The target is an ArsR family transcriptional regulator from Thermococcus peptonophilus.

Target sequence: MCNERQCKPPENAPPKWLRLRNFVRALRFQTRWLIIECIGEDSRSTNEIYDCLTKKGEQLTKSGLYYHLSELKNAGIIEVAGYIEDGAGAPEKLWKLKTKKIVINLVGEE

Starting nanobody, numbered sequentially along the chain: DVQLVESGGGLVQPGGSLRLSCAASGDISSINRMGWYRQAPGKQRELVATIYKDGRRAYADSVKGRFTISRDNAKNTVYLQMNSLRPEDTAVYYCNAAALGDGAIYVDYWGQGTLVTVSS

Structure prediction before any mutation:
């Protein structure tokens, strides 16, 4: 989404079509929809999301979950809300939805 | 069921401090974490800080270094010490508890909210 820091579209490319394509590519896996459900309107750690998916019957590795989370983040659907401090290695992330809805007007006035 | 009661909100000048408290009661053995969210008018509710059952703590980047979450297990109470307050911290602060429930992944419980206003 391009908002107040409005990126200018390329002169001969439709930005809404590119944004739609990126969202469709990110959201065509059922596992990613389940991740969105697990996050909901809260901020949830990677482990909390993993536990949620397991209770929903998903057979996913932690590395598979990291990949899906990375893809959702790169698409602008989720973002990091904070970090769990304290622990060996990289801090565990807390994830939140960046947006609750995607709106693309197919036709319309400006 | 879990009940959460917040206290400690109020009006404070920029640079000031407040301490919020949230007492939990009811079926508290199932609680995995407790913490604080905040919501300013017209904005999405956002994480502020949370503390897990094992004592690990997490903070939003916007409050790290200024806010400290802590817990008194004997009283089933979490505290949010808010220092160096800014006008941007003005919001209703909600206590939250997440419990691992049957058939559901997590059940969230929310307090009624306490208003914090940072204004000169």
């Amino acid at each position: 989404m391009c908002n107040e820091r409005q990126c200018k579209p390329p002169e001969n490319a439709p930005p809404k079509w590119l944004r739609l394509r990126n969202f469709v590519r990110a959201l065509r896996f059922q596992t990613r929809w389940l991740i969105i459900e697990c996050i909901g309107e809260d901020s949830r750690s990677t482990n909390e999301i993993y536990d949620c998916l397991t209770k929903k019957g998903e057979q996913l590795t932690k590395s598979g979950l990291y990949y899906h989370l990375s893809e959702l983040k790169n698409a602008g659907i989720i973002e990091v809300a904070g970090y769990i401090e304290d622990g060996a290695g990289a801090p565990e992330k807390l994830w939140k939805l960046k947006t609750k809805k995607i709106v693309i007007n197919l036709v319309g006035e400006e | 069921d879990v009940q959460l009661v917040e206290s400690g909100g109020g009006l404070v000048q920029p640079g000031g401090s407040l301490r919020l408290s949230c007492a939990a009661s009811g079926d508290i053995s199932s609680i995995n974490r407790m913490g604080w969210y905040r919501q300013a008018p017209g904005k999405q509710r956002e994480l502020v800080a949370t503390i897990y059952k094992d004592g690990r703590r997490a903070y939003a980047d916007s409050v790290k270094g200024r806010f400290t979450i802590s817990r008194d297990n004997a009283k089933n109470t979490v505290y949010l010490q808010m220092n160096s307050l800014r006008p941007e911290d003005t919001a209703v602060y909600y206590c939250n508890a997440a419990a691992l429930g049957d058939g559901a992944i997590y059940v969230d419980y929310w307090g009624q909210g306490t208003l914090v206003t940072v204004s000169s």

Nothing here is measured in a lab: every structure and every outcome is a computed prediction.

Should I expect Y59V to leave predicted binding intact, or alter it?

Alter it, for the worse. In the starting design, CDR2 residue Tyr59 makes a backbone-to-backbone hydrogen bond with Tyr83 in a target strand, and rests against the target's Glu85. With valine, the binder cannot be placed reliably. Valine keeps the same backbone groups, so the loss probably lies in the large ring, which may steady this pairing. The starting design remains the running best.

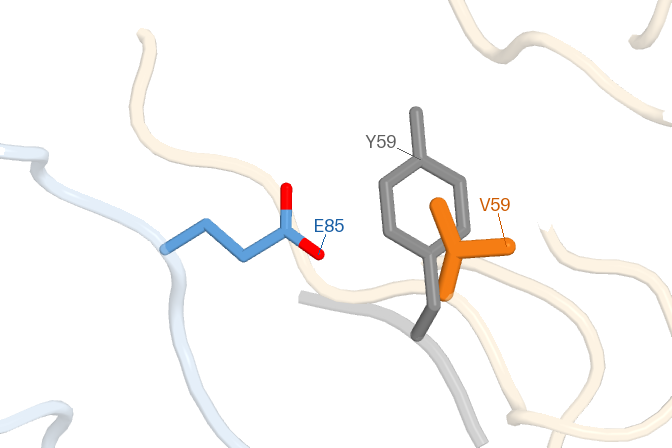
Y59V is shown near the target's Glu85, with the old side chain in gray, the new one in orange and target residues in blue. The close-ups each come from a single predicted structure, whose polar contacts are dashed; the text follows the consensus of the predictions, so the two can differ.

Could L100F cost the binder some of its predicted grip?

No, the modelled grip stays about as before. Leu100, in CDR3, lies against Lys55 on a target helix, whereas phenylalanine finds no lasting contact. That contact seems to matter little at this stage, and the change is not kept.

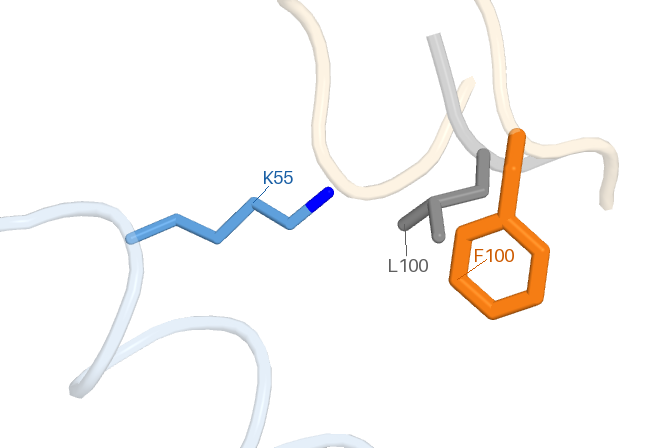
L100F is shown with the target's Lys55.

Should I expect A58G to boost binding?

Yes, a boost is predicted. Ala58, in CDR2, sits against the target's Ile84 and Leu94. Glycine only grazes these two and the target's Tyr83, but the binder's framework residue Leu47 now reaches Leu94. Removing the methyl group may let the binder settle more snugly on this hydrophobic patch. A58G joins the running best.

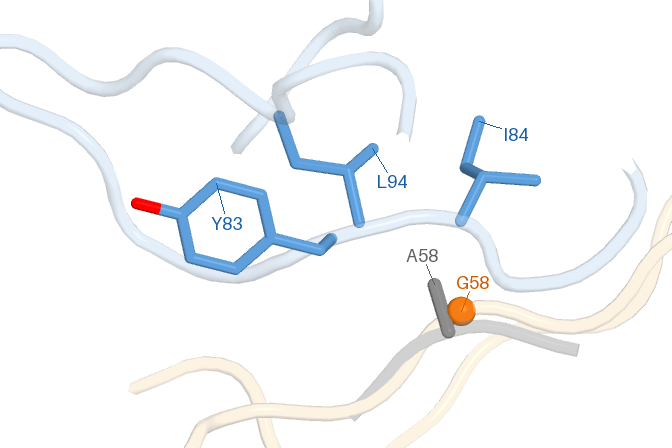
A58G is shown with the target's Tyr83, Ile84 and Leu94.

Does predicted binding rise after R56Y?

No, it falls sharply. Arg56, in CDR2, leans on the target's Ile84 and forms a salt bridge with its Glu92. Tyrosine leaves the complex without a trustworthy pose. Arginine offers both a flexible carbon chain for packing and a positive tip for the acid, and a neutral ring probably cannot do both jobs. Arg56 stays.

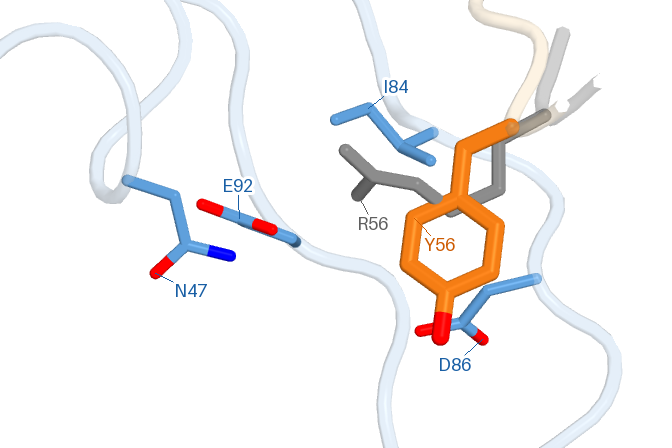
R56Y is shown with the target's Asn47, Ile84, Asp86 and Glu92.

Does A104V strengthen or weaken the modelled complex?

It does neither to any clear degree. Ala104, in CDR3, touches the target's Lys55, and valine does the same. The extra hydrophobic bulk brings no evident benefit, so this step leaves the running best as it is.

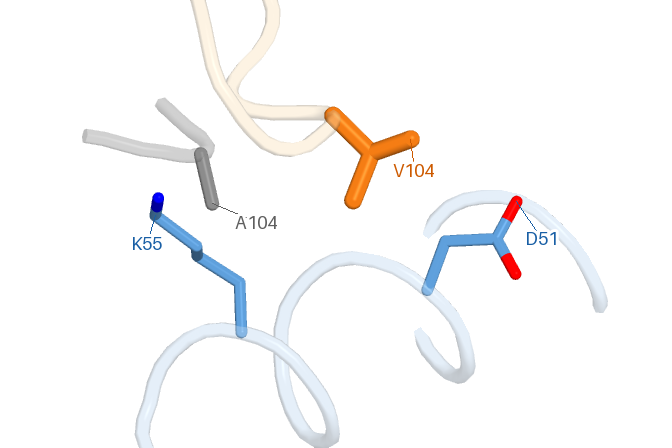
A104V is shown with the target's Asp51 and Lys55, the old binder overlaid on the new pose.

In the computational model, does L100S tighten or loosen the complex?

Neither; the modelled complex holds about as well. Serine gives up leucine's contact with the target's Lys55, and the binder's Asn32 loses a hydrogen bond to the target's Glu48. With both a large ring and a small polar group tolerated, position 100 appears to carry little weight in this design. Leucine is retained.

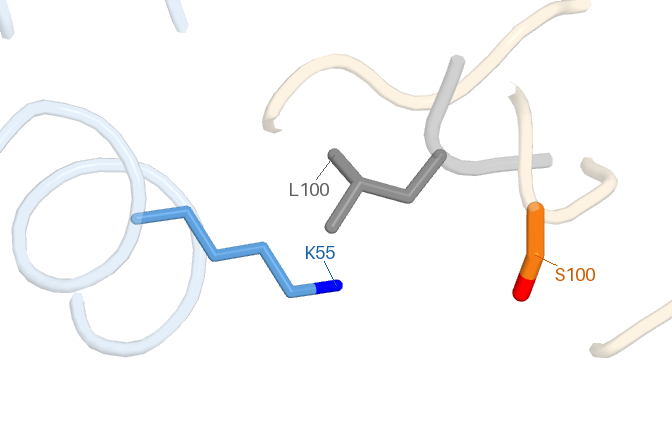
L100S is shown with the target's Lys55.

Should I expect A104G to leave predicted binding intact, or alter it?

Alter it, for the better. Where alanine rests on the target's Lys55, glycine makes a backbone hydrogen bond to the target's Lys56. Elsewhere, the binder's Thr50 meets the target's Leu94, its Leu100 meets the target's Asp51, and its Lys64 forms a salt bridge with the target's Glu85. The bond from the binder's Asn32 to the target's Glu48 is lost. Glycine can take backbone shapes that are difficult for other residues, which may help CDR3 fit the helix. The running best now carries A58G/A104G.

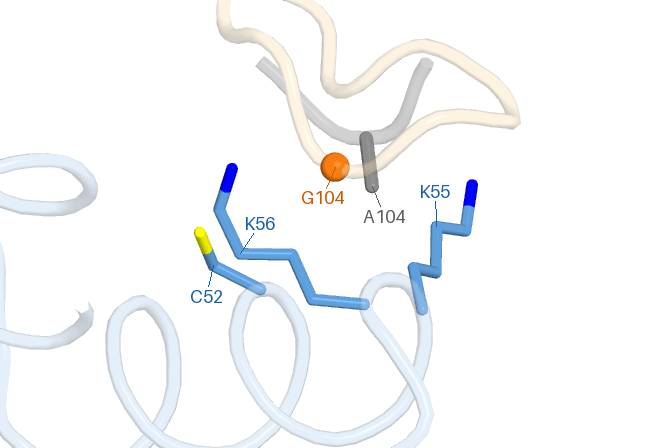
A104G is shown with the target's Cys52, Lys55 and Lys56.

Could G101T cost the binder some of its predicted grip?

No, the modelled grip tightens. Glycine and threonine at this CDR3 position both just brush the target's Lys55, but the neighbouring binder residue Asp102 gains a salt bridge with that lysine. Meanwhile the binder's Lys64 loses its packing and salt bridge with the target's Glu85, and its Arg56 leaves the target's Asp86. The benefit looks indirect: threonine may restrain the loop so that Asp102 faces the positive charge. The running best becomes A58G/G101T/A104G.

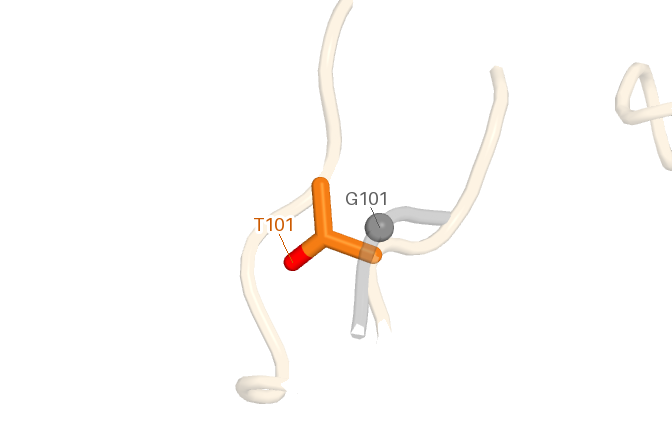
G101T is shown alone, with no target residue near enough to draw.

Should I expect R33S to boost binding?

No, expect little difference in the prediction. Arg33, in CDR1, packs and forms a salt bridge with the target's Glu48, and hydrogen bonds to the backbone of its Ser43. It also sits close to the target's like-charged Arg44. Serine keeps only a faint touch on Glu48. Relief from repulsion may offset the lost attractions, and the change is not carried forward.

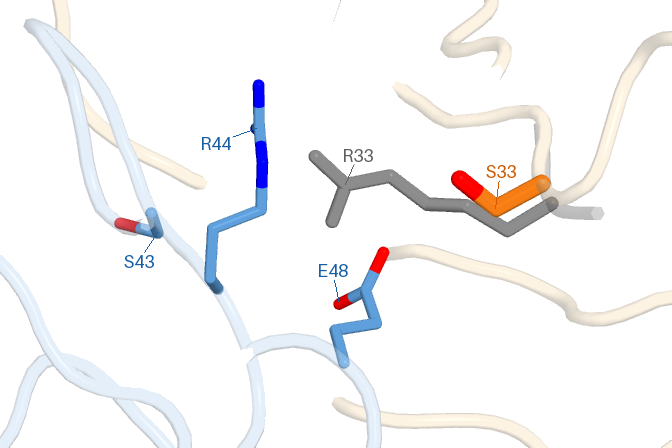
R33S is shown with the target's Ser43, Arg44 and Glu48.

Does predicted binding rise after D108S?

No, it stays roughly flat. Asp108, in CDR3, forms a salt bridge with Arg44 in a target loop but lies near that loop's negatively charged Asp42. Serine trades both for a hydrogen bond to Asp42, while the binder's Trp110 loses contact with that residue. The gains and losses plausibly cancel, and Asp108 remains.

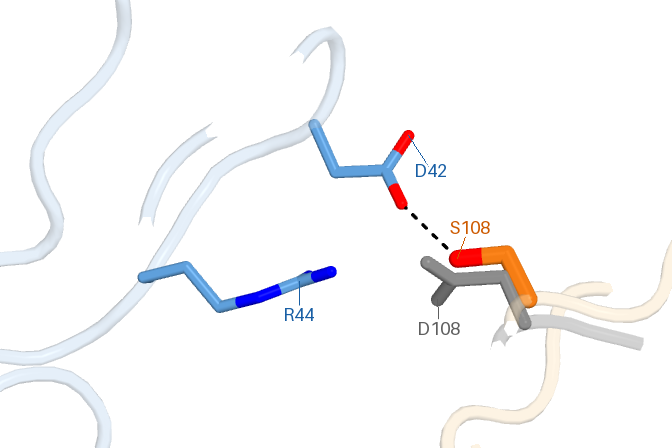
D108S is shown with the target's Asp42 and Arg44.

Does Y52F strengthen or weaken the modelled complex?

Neither, to judge by the prediction. The binder's Tyr52, in CDR2, lies against the target's Glu48 and Ile84 and hydrogen bonds to Glu48. Phenylalanine keeps the packing without the bond, which suggests the hydroxyl is dispensable. The running best keeps tyrosine.

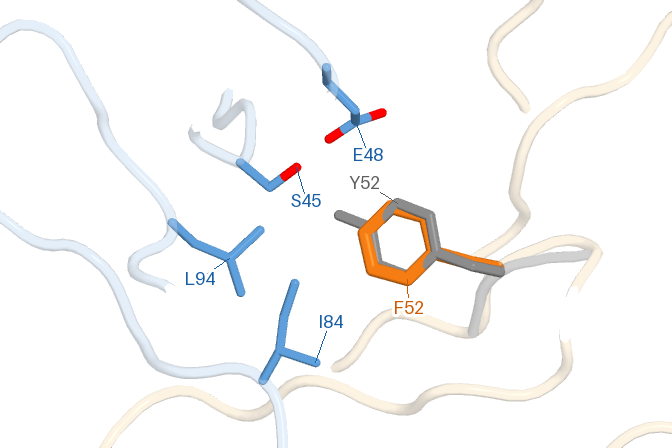
Y52F is shown with the target's Ser45, Glu48, Ile84 and Leu94.

In the computational model, does G104S tighten or loosen the complex?

It loosens the complex greatly. Glycine's backbone bond to the target's Lys56 gives way to serine resting on the target's Lys55. The binder's Leu100 comes off the target's Asp51 and Cys52, and its Arg45 loses a salt bridge to the target's Asp42. New links form, from the binder's Asn32 to the target's Glu48 and from its Arg33 and Tyr37 to Asp42, but they evidently do not compensate. Even a small side chain seems to disturb the fit of CDR3, so Gly104 stays.

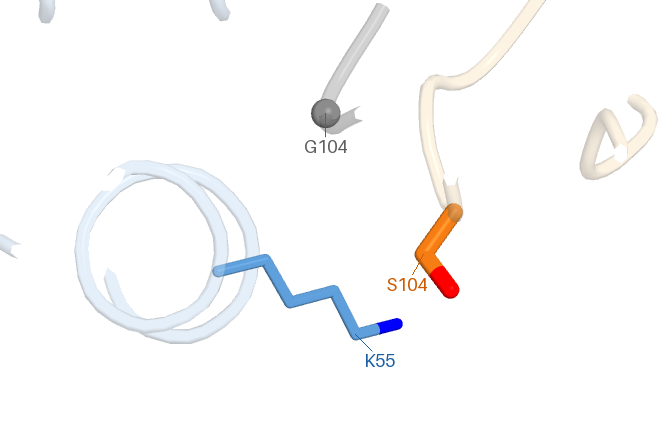
G104S is shown with the target's Lys55, the old binder overlaid on the new pose.

Should I expect G104L to leave predicted binding intact, or alter it?

Alter it, much for the worse. Leucine hardly reaches the target's Lys55, and the backbone bond to its Lys56 is gone. The binder's Leu100 again leaves the target's Asp51 and Cys52, and its Thr50 leaves the target's Leu94. Since polar and hydrophobic replacements both fare badly, the likely problem is having a side chain at all. The change is dropped.

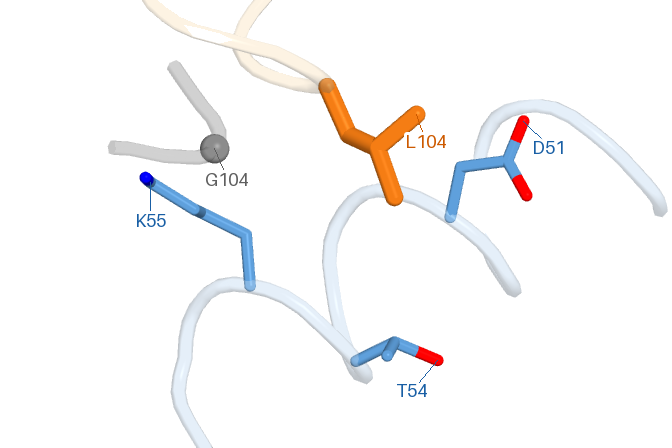
G104L is shown with the target's Asp51, Thr54 and Lys55, the old binder overlaid on the new pose.

Could G104V cost the binder some of its predicted grip?

Yes, the modelled grip loosens a great deal. Valine sits on the target's Lys55 without the bond to its Lys56, and the binder's Thr50 and Leu100 lose the same contacts as in the previous step. Valine was harmless earlier, but it then replaced alanine, which also lacked that bond. Here it undoes what glycine appears to provide, and the running best stands.

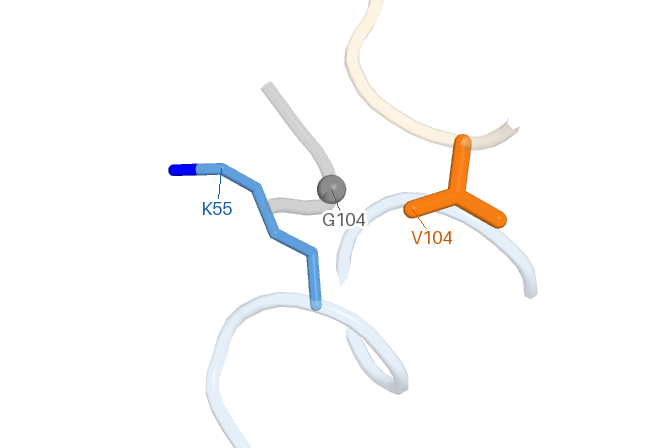
G104V is shown with the target's Lys55, the old binder overlaid on the new pose.

Should I expect D108Y to boost binding?

No, expect a steep predicted decline. Tyrosine lies against the target's Asp42 and Arg44, with a hydrogen bond to Arg44 replacing the salt bridge. The binder's Tyr37, Arg56 and Lys64 gain contacts with the target's Asp42, Asp86 and Glu85, respectively. However, its Arg45 loses the salt bridge to Asp42, and its Thr50 and Leu100 leave the target's Leu94 and Asp51. Serine removed the charge without harm, so the likelier cause is the bulky ring shifting the interface. Asp108 is retained.

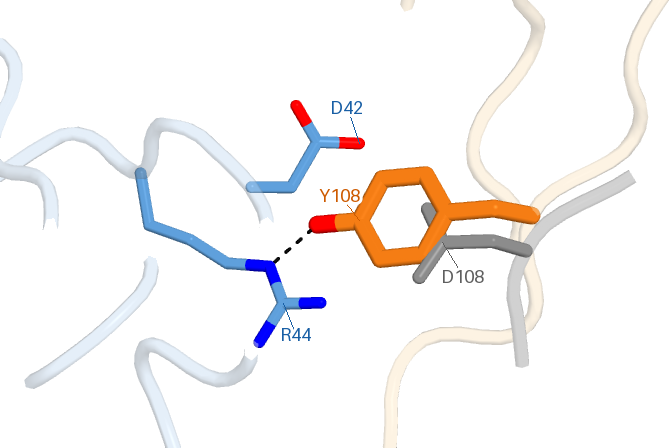
D108Y is shown with the target's Asp42 and Arg44.

Does predicted binding rise after G103D?

No, it stays about level. Gly103, in CDR3, only skims the target's Lys55 and Lys56, and so does aspartate. An acid near two lysines looks attractive, but no salt bridge forms, and the change is not kept.

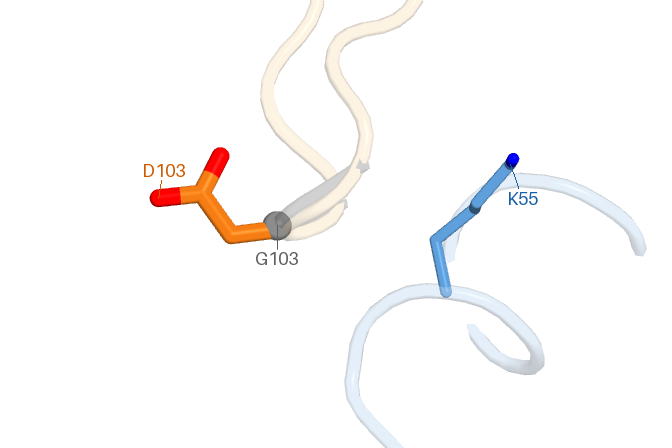
G103D is shown with the target's Lys55.

Which design comes out best overall?

The one carrying A58G/G101T/A104G. It is predicted to bind far better than the starting nanobody, with a confidently modelled interface.

Final sequence: DVQLVESGGGLVQPGGSLRLSCAASGDISSINRMGWYRQAPGKQRELVATIYKDGRRGYADSVKGRFTISRDNAKNTVYLQMNSLRPEDTAVYYCNAAALTDGGIYVDYWGQGTLVTVSS

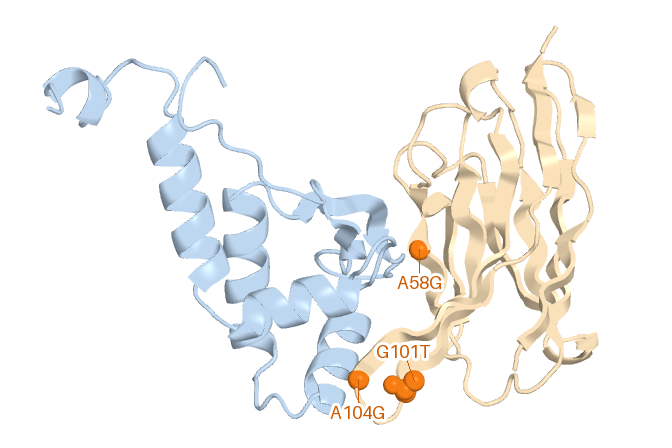
The whole final complex is shown with the target in pale blue, the binder in pale orange and the side chains that differ from the start as orange spheres.

What does this target want from a binder?

Along the target's strands and adjoining loops, the predictions favor a close CDR2 fit. The binder's Arg57 and Tyr59 pair backbones with the target's Glu85 and Tyr83, while its Leu47 and Thr50 cover the target's Leu94. Binder position 56 does best with a long, positive arginine to meet the target's Glu92, 58 with glycine and 59 with its tyrosine ring. Either tyrosine or phenylalanine serves at 52.

At the target's helix, they favor glycine at binder position 104, whose backbone bonds to the target's Lys56, and threonine at 101, which accompanies a salt bridge from the binder's Asp102 to the target's Lys55. The binder's Leu100 and Tyr106 also pack on this helix, although position 100 tolerated substitution before CDR3 was improved.

Near the target's Asp42 and Arg44, opposite charges sit together, so a charged binder residue can meet attraction and repulsion at once. Serine does about as well at binder position 33 or 108. The predictions argue against a bulky ring at 108, tyrosine at 56, valine at 59 and, most consistently, a side chain at 104.